The target is the ribosomal silencing factor RsfS from Bacteroidota: MTKQVIPSTAKLRTIIVEALLDKKGCEVITLDLKKLNERPTDYFIIAHGESTTQVKALADNVEKEAVENGMKPLHVEGVKNSEWIIMDFADVMVHIFHREKRDFYQLEELWNDAKVAEHSDKPKKVKK

The starting binder is a nanobody, numbered sequentially rather than by an antibody scheme: QVQLVETGGGLVQAGGSLRLSCAASGNISRLYIMGWFRQAPGKQRELVAAISSAGNPNYADSVKGRFTISRDNTKGSVYLQMNSLKPEDTAVYYCAAMSYLVGESEFSYWGRGTQVTVSS

This is the structural model for those sequences.
């Protein structure tokens, strides 16, 4: 069949953010890294889940929606433990953390010169 | 791959200072995050400070204002200036590094550690 049109980076970012929100991803943000020196990619999209099961479900939905729109991830890492999953879409890297690992690493502080877009109005409270 | 070697540990009086150095060798071009962890006897290893290749640091609350991390991307070196040391800073300090490429989602490279002992 004909080659599917690869989505623009902007469209891909929208697909990913919506996929994260659809599965109740918490504190979904985008970091625009394009003006930083020695950056690993152009954008990070960061979210967390409250359990490793939710982290896995978030990653699965991002992959499903991206593939349905013509873009497979180049690499996916961290699925075995599902405490920090990285999905590499070349110009976009998706970071899906378990809540505790997000707090531990504070990835957004390490890239705090990046322009931030927030996509979630209120994170859900989690009962133990 | 990548080798990390720490130097600069030792014994120091409370209120004193030490400077730790970590030299990386091997394929150092993709070490996007480098940092320092520490582990005191009977405690879990904890992050002390990290710094991205863009030069942005973060710090554990317990060391903020007293410790300063820096790096030299060309040499693949990371440094930790530790001022106003307290006995509770006593630990083995480990240099660590992370690459986002080739399946490395956490700190993948670790030094052997250097002992820091702060006497009261």
């Amino acid at each position: 069949m004909t080659k599917q049109v690869i989505p623009s980076t902007a469209k891909l970012r929208t697909i990913i953010v919506e996929a994260l929100l659809d599965k109740k991803g918490c504190e979904v943000i985008t970091l625009d890294l394009k003006k930083l020196n020695e950056r690993p990619t152009d954008y990070f999209i960061i979210a967390h889940g409250e359990s490793t099961t939710q982290v896995k479900a978030l990653a699965d939905n991002v992959e499903k929606e991206a593939v349905e729109n013509g873009m497979k991830p180049l690499h996916v890492e961290g699925v075995k433990n599902s405490e920090w999953i990285i999905m590499d879409f070349a110009d976009v890297m998706v970071h899906i953390f378990h809540r505790e690992k997000r707090d531990f690493y504070q990835l957004e502080e390490l890239w705090n010169d990046a322009k931030v877009a927030e996509h979630s109005d209120k994170p859900k409270k989690v009962k133990k | 791959q990548v080798q990390l070697v720490e130097t600069g540990g030792g014994l120091v009086q409370a209120g004193g200072s030490l400077r730790l150095s970590c030299a990386a060798s091997g394929n150092i071009s993709r070490l996007y995050i480098m940092g320092w962890f520490r582990q005191a006897p009977g405690k879990q290893r904890e992050l002390v400070a990290a710094i991205s290749s863009a030069g942005n640091p973060n710090y554990a609350d317990s060391v903020k204002g007293r410790f300063t991390i820096s790096r030299d991307n060309t040499k693949g070196s990371v440094y930790l200036q530790m001022n106003s040391l307290k006995p509770e800073d006593t630990a083995v300090y480990y240099c660590a590094a992370m690459s986002y490429l080739v399946g490395e989602s956490e700190f993948s490279y670790w030094g052997r550690g250097t002992q820091v002992t702060v006497s009261s």

The site on RsfS has a largely hydrophobic strand surface (F44, W84, I86, M93, H95), a helical stretch (F104, Y105, L107, L110) and loop residues such as P40 and W111. It also includes the acidic E38, E77, D88 and D113.

In the starting binder, Y100 of CDR3 lies against the strand surface. S52, N56 and N58 of CDR2 hydrogen-bond to the target backbone at L110 or Y105, while framework residues F37 and L47 cover target F104. Every structure and binding outcome here comes from computation rather than experiment. Each candidate is made from, and compared with, the best binder so far, called the working design.

## Candidate 1: Y32H

Here's what Y32H does to this binder: it lowers predicted affinity. Y32, in CDR1, rests against target P40. Histidine offers a smaller, more polar ring that may suit proline less well, but the candidate cannot be placed reliably on the target, so its contacts are unknown.

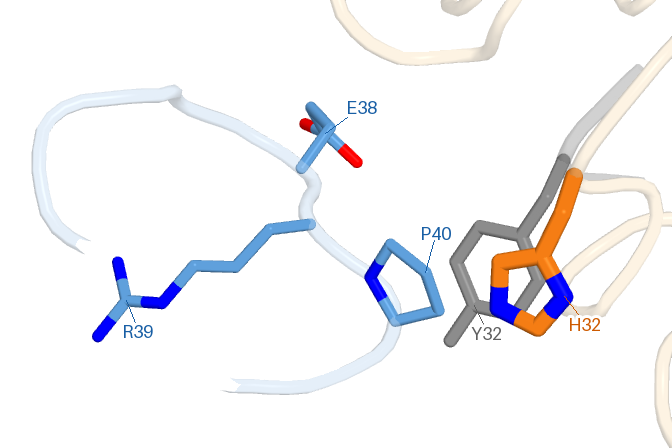
Y32H near target E38, R39 and P40, with the old side chain in gray, the new one in orange and target residues in blue. Only one of the repeated predictions is pictured each time, with dashes for its possible hydrogen bonds; the text follows the consensus of the predictions, so the two can differ.

## Candidate 2: Y32F and S53E

The verdict on Y32F with S53E is reduced predicted binding. The ring at position 32 leaves target P40 for F44, W84 and W111. In CDR2, S53 hydrogen-bonds to the backbone of target E38, whereas E53 lies against target W111. Repulsion between the glutamates is plausible, but neither substitution can be blamed alone.

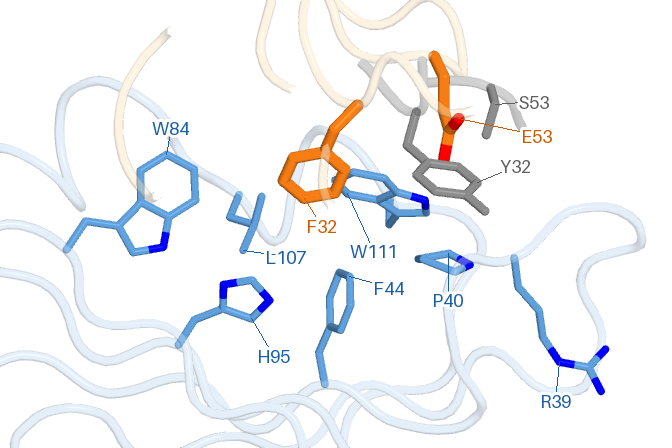
Y32F and S53E, with target P40, F44, W84 and W111.

## Candidate 3: G55E and Y100F

G55E with Y100F — predicted call: better. Position 55 in CDR2 makes no lasting target contact before or after. F100 keeps the tyrosine's partners, target P40, F44, I86, M93 and H95. Shedding a hydroxyl may suit this mostly nonpolar patch, although the two effects are not separated. Both substitutions enter the working design.

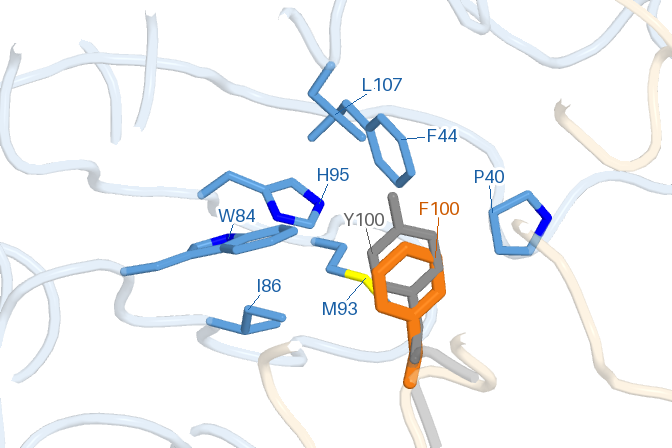
Y100F among target P40, F44, I86, M93 and H95.

## Candidate 4: S52R and S53T

Here's what S52R and S53T do together: they sharply lower predicted affinity. S52 sits against target L110 and W111 and hydrogen-bonds to the L110 backbone. Arginine may be too long for that space, and threonine adds a branch next door. No dependable binding arrangement emerges to show which matters.

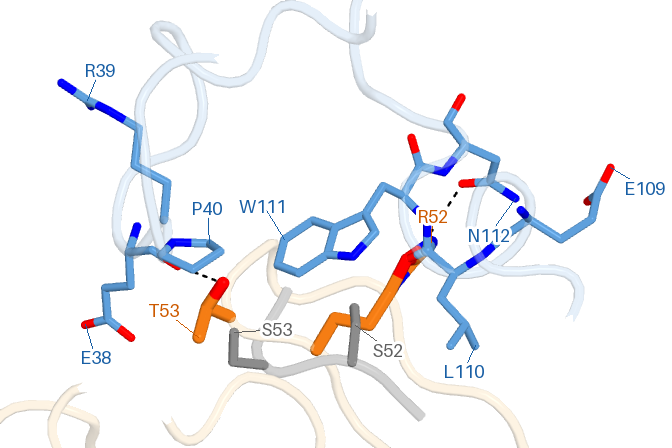
S52R and S53T, with target E38, L110 and W111.

## Candidate 5: S52G

The verdict on S52G is greatly reduced predicted binding. Glycine removes the side chain that meets target L110 and W111, and the binder's placement becomes uncertain. Crowding cannot explain this loss, which suggests that serine contributes something of its own, probably its hydrogen bond.

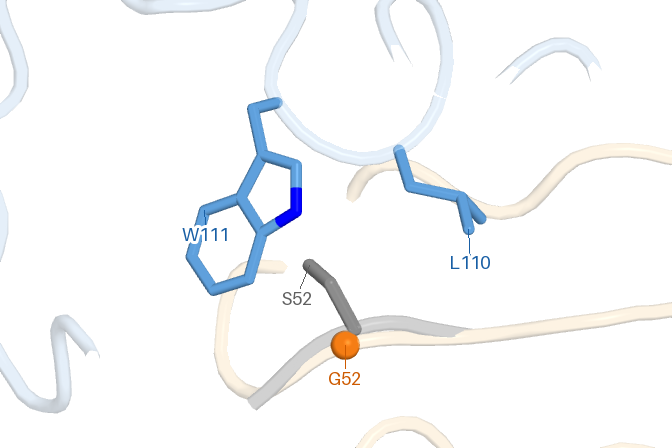
S52G laid onto the working design's pose, beside target L110 and W111.

## Candidate 6: N56S and G103R

N56S with G103R — predicted call: far worse. N56 touches target L110 and hydrogen-bonds to its backbone and to target D113, partners a shorter serine might not reach. G103, in CDR3, only grazes target E77. The modelled complex is unreliable, and this pair alone cannot apportion the loss.

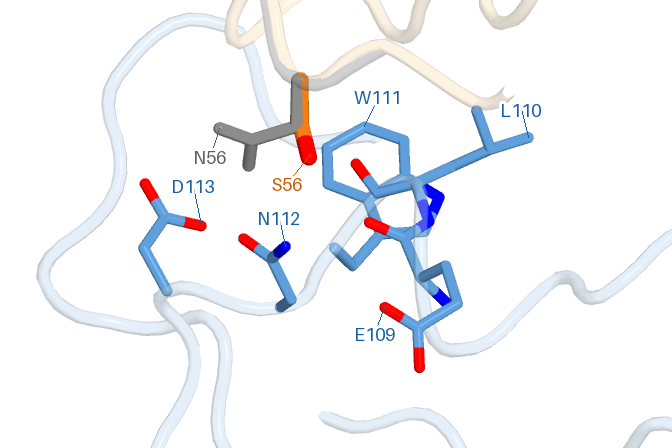
N56S laid onto the working design's pose, near target L110, N112 and D113.

## Candidate 7: L101N

Here's what L101N does: it lowers predicted affinity steeply. L101, in CDR3, makes only slight contact with target E77, yet the asparagine variant has no convincing placement. Swapping a hydrophobic side chain for an amide might disturb the loop, but the contacts do not explain so large an effect.

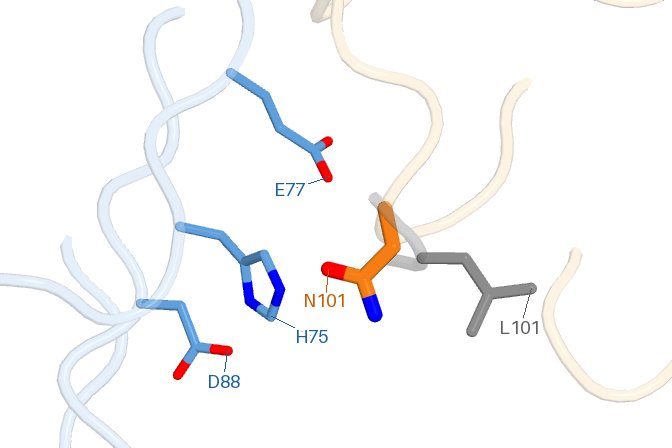
L101N near target H75, E77 and D88.

## Candidate 8: G103R

The verdict on G103R alone is much weaker predicted binding. Arginine near target E77 could in principle form a salt bridge, but no trustworthy complex results. The loop may need glycine's small size or backbone freedom. G103R is thus enough to account for a large loss in candidate 6, leaving the effect of N56S unresolved.

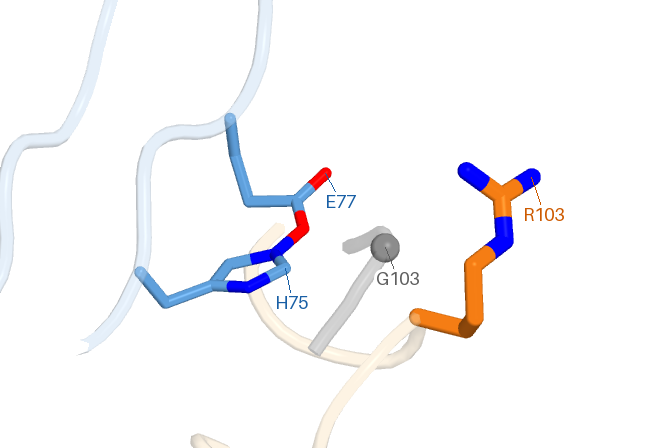
G103R laid onto the working design's pose, beside target H75 and E77.

## Candidate 9: A54W

A54W — predicted call: far worse. A54, in CDR2, brushes target N37 and W111, and with tryptophan the binding geometry is uncertain. Light contact need not mean spare room: the bulky indole may displace the loop that carries S52 and N56.

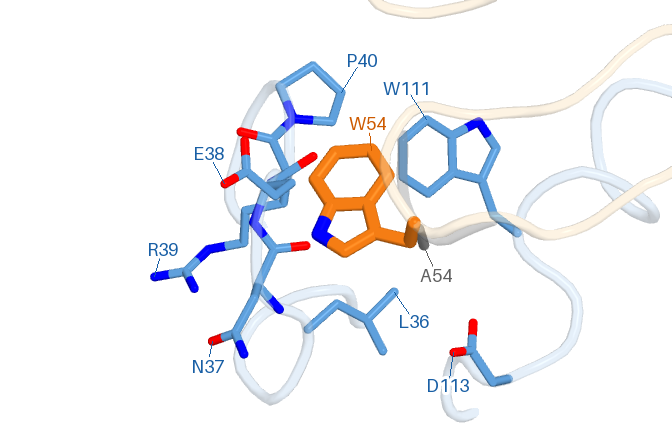
A54W laid onto the working design's pose, near target L36, N37 and W111.

## Candidate 10: Y32T

Here's what Y32T does: it greatly lowers predicted affinity. In the working design, Y32 leans on target R39 and P40, while threonine only skims P40 and W111. Binder F37 also loses target F104, and binder A50 loses target L110, suggesting a shift across the wider interface.

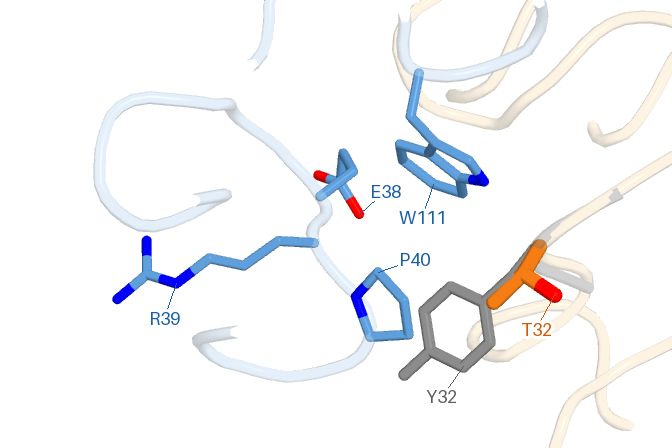
Y32T with target R39, P40 and W111.

## Candidate 11: Y32D

The verdict on Y32D is greatly improved predicted binding, and it joins the working design. Like threonine, aspartate gives up the ring's packing and hardly reaches target P40 and W111. Elsewhere, binder E104 gains a backbone hydrogen bond to target E77 and a bond to the backbone of target G78, despite bringing two negative charges close. Binder A50 loses target L110, and binder S53 loses its bond to target E38.

The contacts at position 32 do not explain why aspartate and threonine differ. The benefit may come indirectly through CDR3, or from attraction to target R39, though no salt bridge appears.

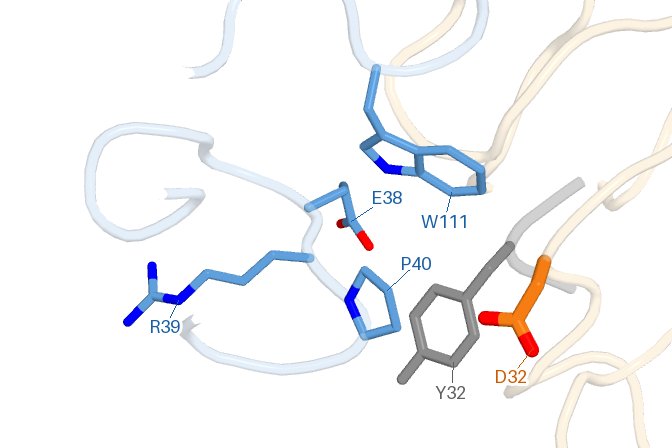
Y32D with target R39, P40 and W111.

## Candidate 12: F100A

F100A — predicted call: far worse. F100 now nestles among target P40, F44, W84, I86, M93, H95, L107 and W111. Alanine's methyl group cannot span that hydrophobic surface, and the binder no longer settles into a reliable position. The ring appears to be a central anchor.

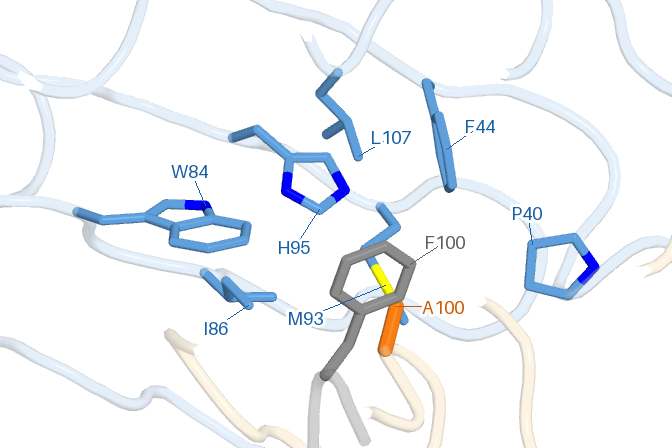
F100A among target F44, W84, I86, M93 and H95.

## Candidate 13: S105D

Here's what S105D does: it sharply lowers predicted affinity. S105, in CDR3, lies against target W84 and I86 and hydrogen-bonds to the W84 backbone. Aspartate holds no stable contact, and binder E104 loses its bonds to target E77 and G78. A carboxylate is probably costly to bury on this hydrophobic patch with an acidic neighbour.

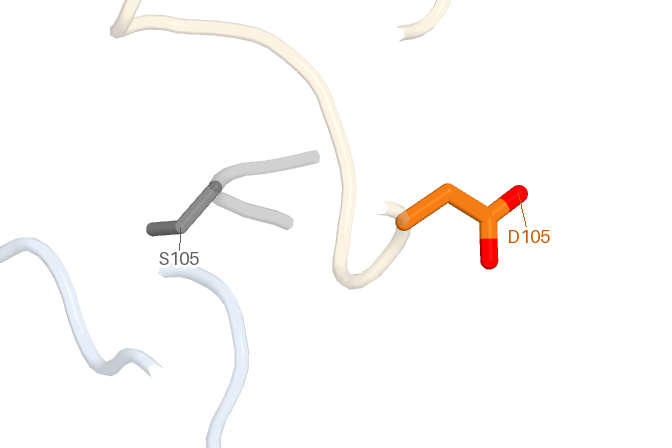
S105D with the old binder laid onto the new pose, and no target residue near enough to draw.

## Candidate 14: S105P

The verdict on S105P is improved predicted binding, and the working design takes it up. Proline gives up serine's hydrogen bond but fits against target E77 and G78 as well as W84 and I86. Binder L101 gains packing with target I86 and M93, while binder F100 loses target F44. Binder E104 loses both its backbone bond and its like-charge approach to target E77. The nonpolar ring may suit this surface and steady the loop.

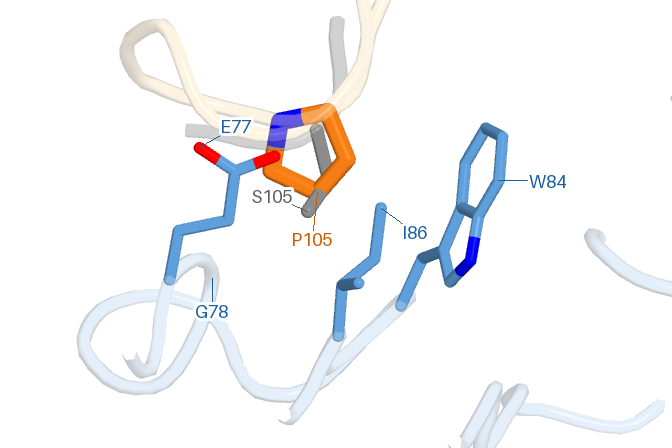
S105P with target E77, G78, W84 and I86.

## Candidate 15: F107V

F107V — predicted call: far worse. F107, in CDR3, presses against target Y105, which the shorter valine scarcely reaches. Binder L47 loses target F104, and binder L101 loses target I86. Binder F100 gains target F44 and L107, but this apparently cannot make up for the lost packing.

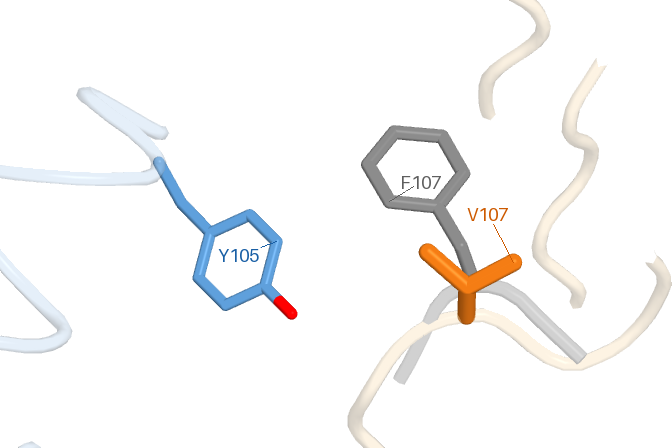
F107V beside target Y105.

## Candidate 16: D32I

Here's what D32I does: it lowers predicted affinity. Isoleucine meets target P40 and W111 more fully than aspartate does. Binder S53 regains its bond to the target E38 backbone and binder L101 gains packing with target E77, but binder F100 loses target P40. Isoleucine may compete with the anchor for that proline, though the contacts give no clear explanation.

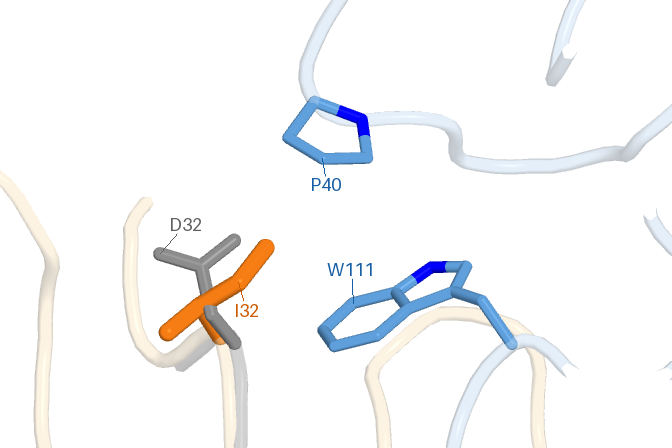
D32I beside target P40 and W111.

## Candidate 17: N56W

The verdict on N56W is greatly reduced predicted binding. N56 hydrogen-bonds to the target L110 backbone and to target N112 and D113. Tryptophan touches the same residues but makes none of those bonds. This polar edge seems to reward an amide's hydrogen bonding over bulk.

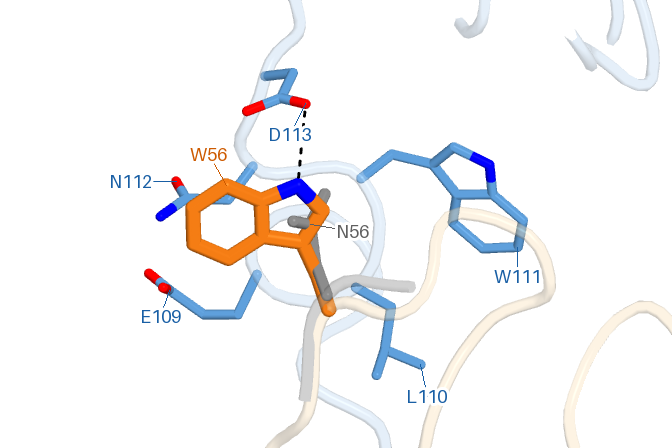
N56W with target L110, N112 and D113.

## Candidate 18: S53Y

S53Y — predicted call: no real difference. S53 now makes only glancing contact with target E38 and W111. Tyrosine rests on E38 and hydrogen-bonds to it, and binder F100 regains target F44. The cost of displacing water may offset these gains. The working design keeps serine.

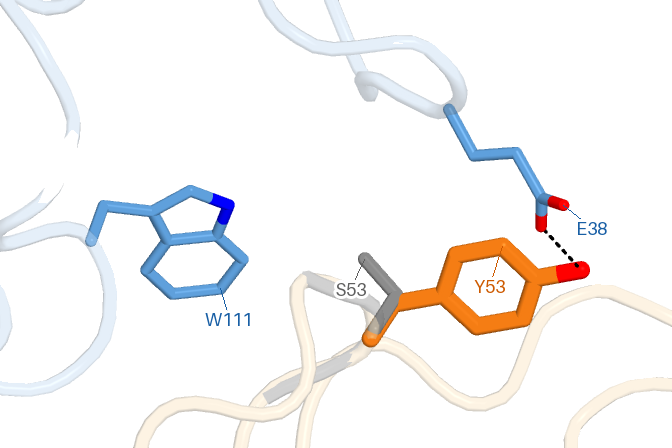
S53Y beside target E38 and W111.

## What the predictions favor

The best design carries Y32D, G55E, Y100F and S105P, and is predicted to bind far better than the start, with a confidently modelled interface: QVQLVETGGGLVQAGGSLRLSCAASGNISRLDIMGWFRQAPGKQRELVAAISSAENPNYADSVKGRFTISRDNTKGSVYLQMNSLKPEDTAVYYCAAMSFLVGEPEFSYWGRGTQVTVSS

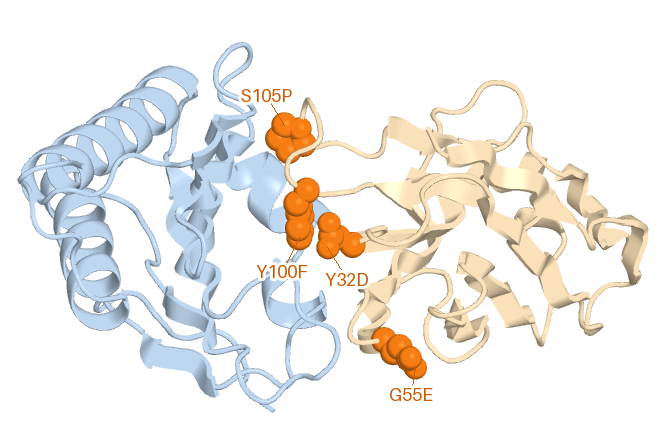
The final complex, with the target in pale blue, the binder in pale orange, and Y32D, G55E, Y100F and S105P as orange spheres.

The predictions favor a hydrophobic CDR3 against the target's strands: an aromatic anchor at binder position 100, leucine at 101 and proline at 105, with M98 against target W84. Glycine is preferred to arginine at binder position 103, where the backbone of residues 101 to 103 hydrogen-bonds to target E77. Binder F107 supplies a ring for target Y105, while binder F37 and L47 cover target F104.

Around target L110, the favored binder pairs the nonpolar I33 with compact hydrogen-bonding side chains: S52, N56 and N58. Aspartate does best of the residues tried at binder position 32, for uncertain reasons, and position 53 tolerates tyrosine.

The predictions argue against bulk at binder positions 54, 56 and 103, replacing the serine at 52, removing the rings at 100 or 107, an amide at 101 and a negative charge at 105.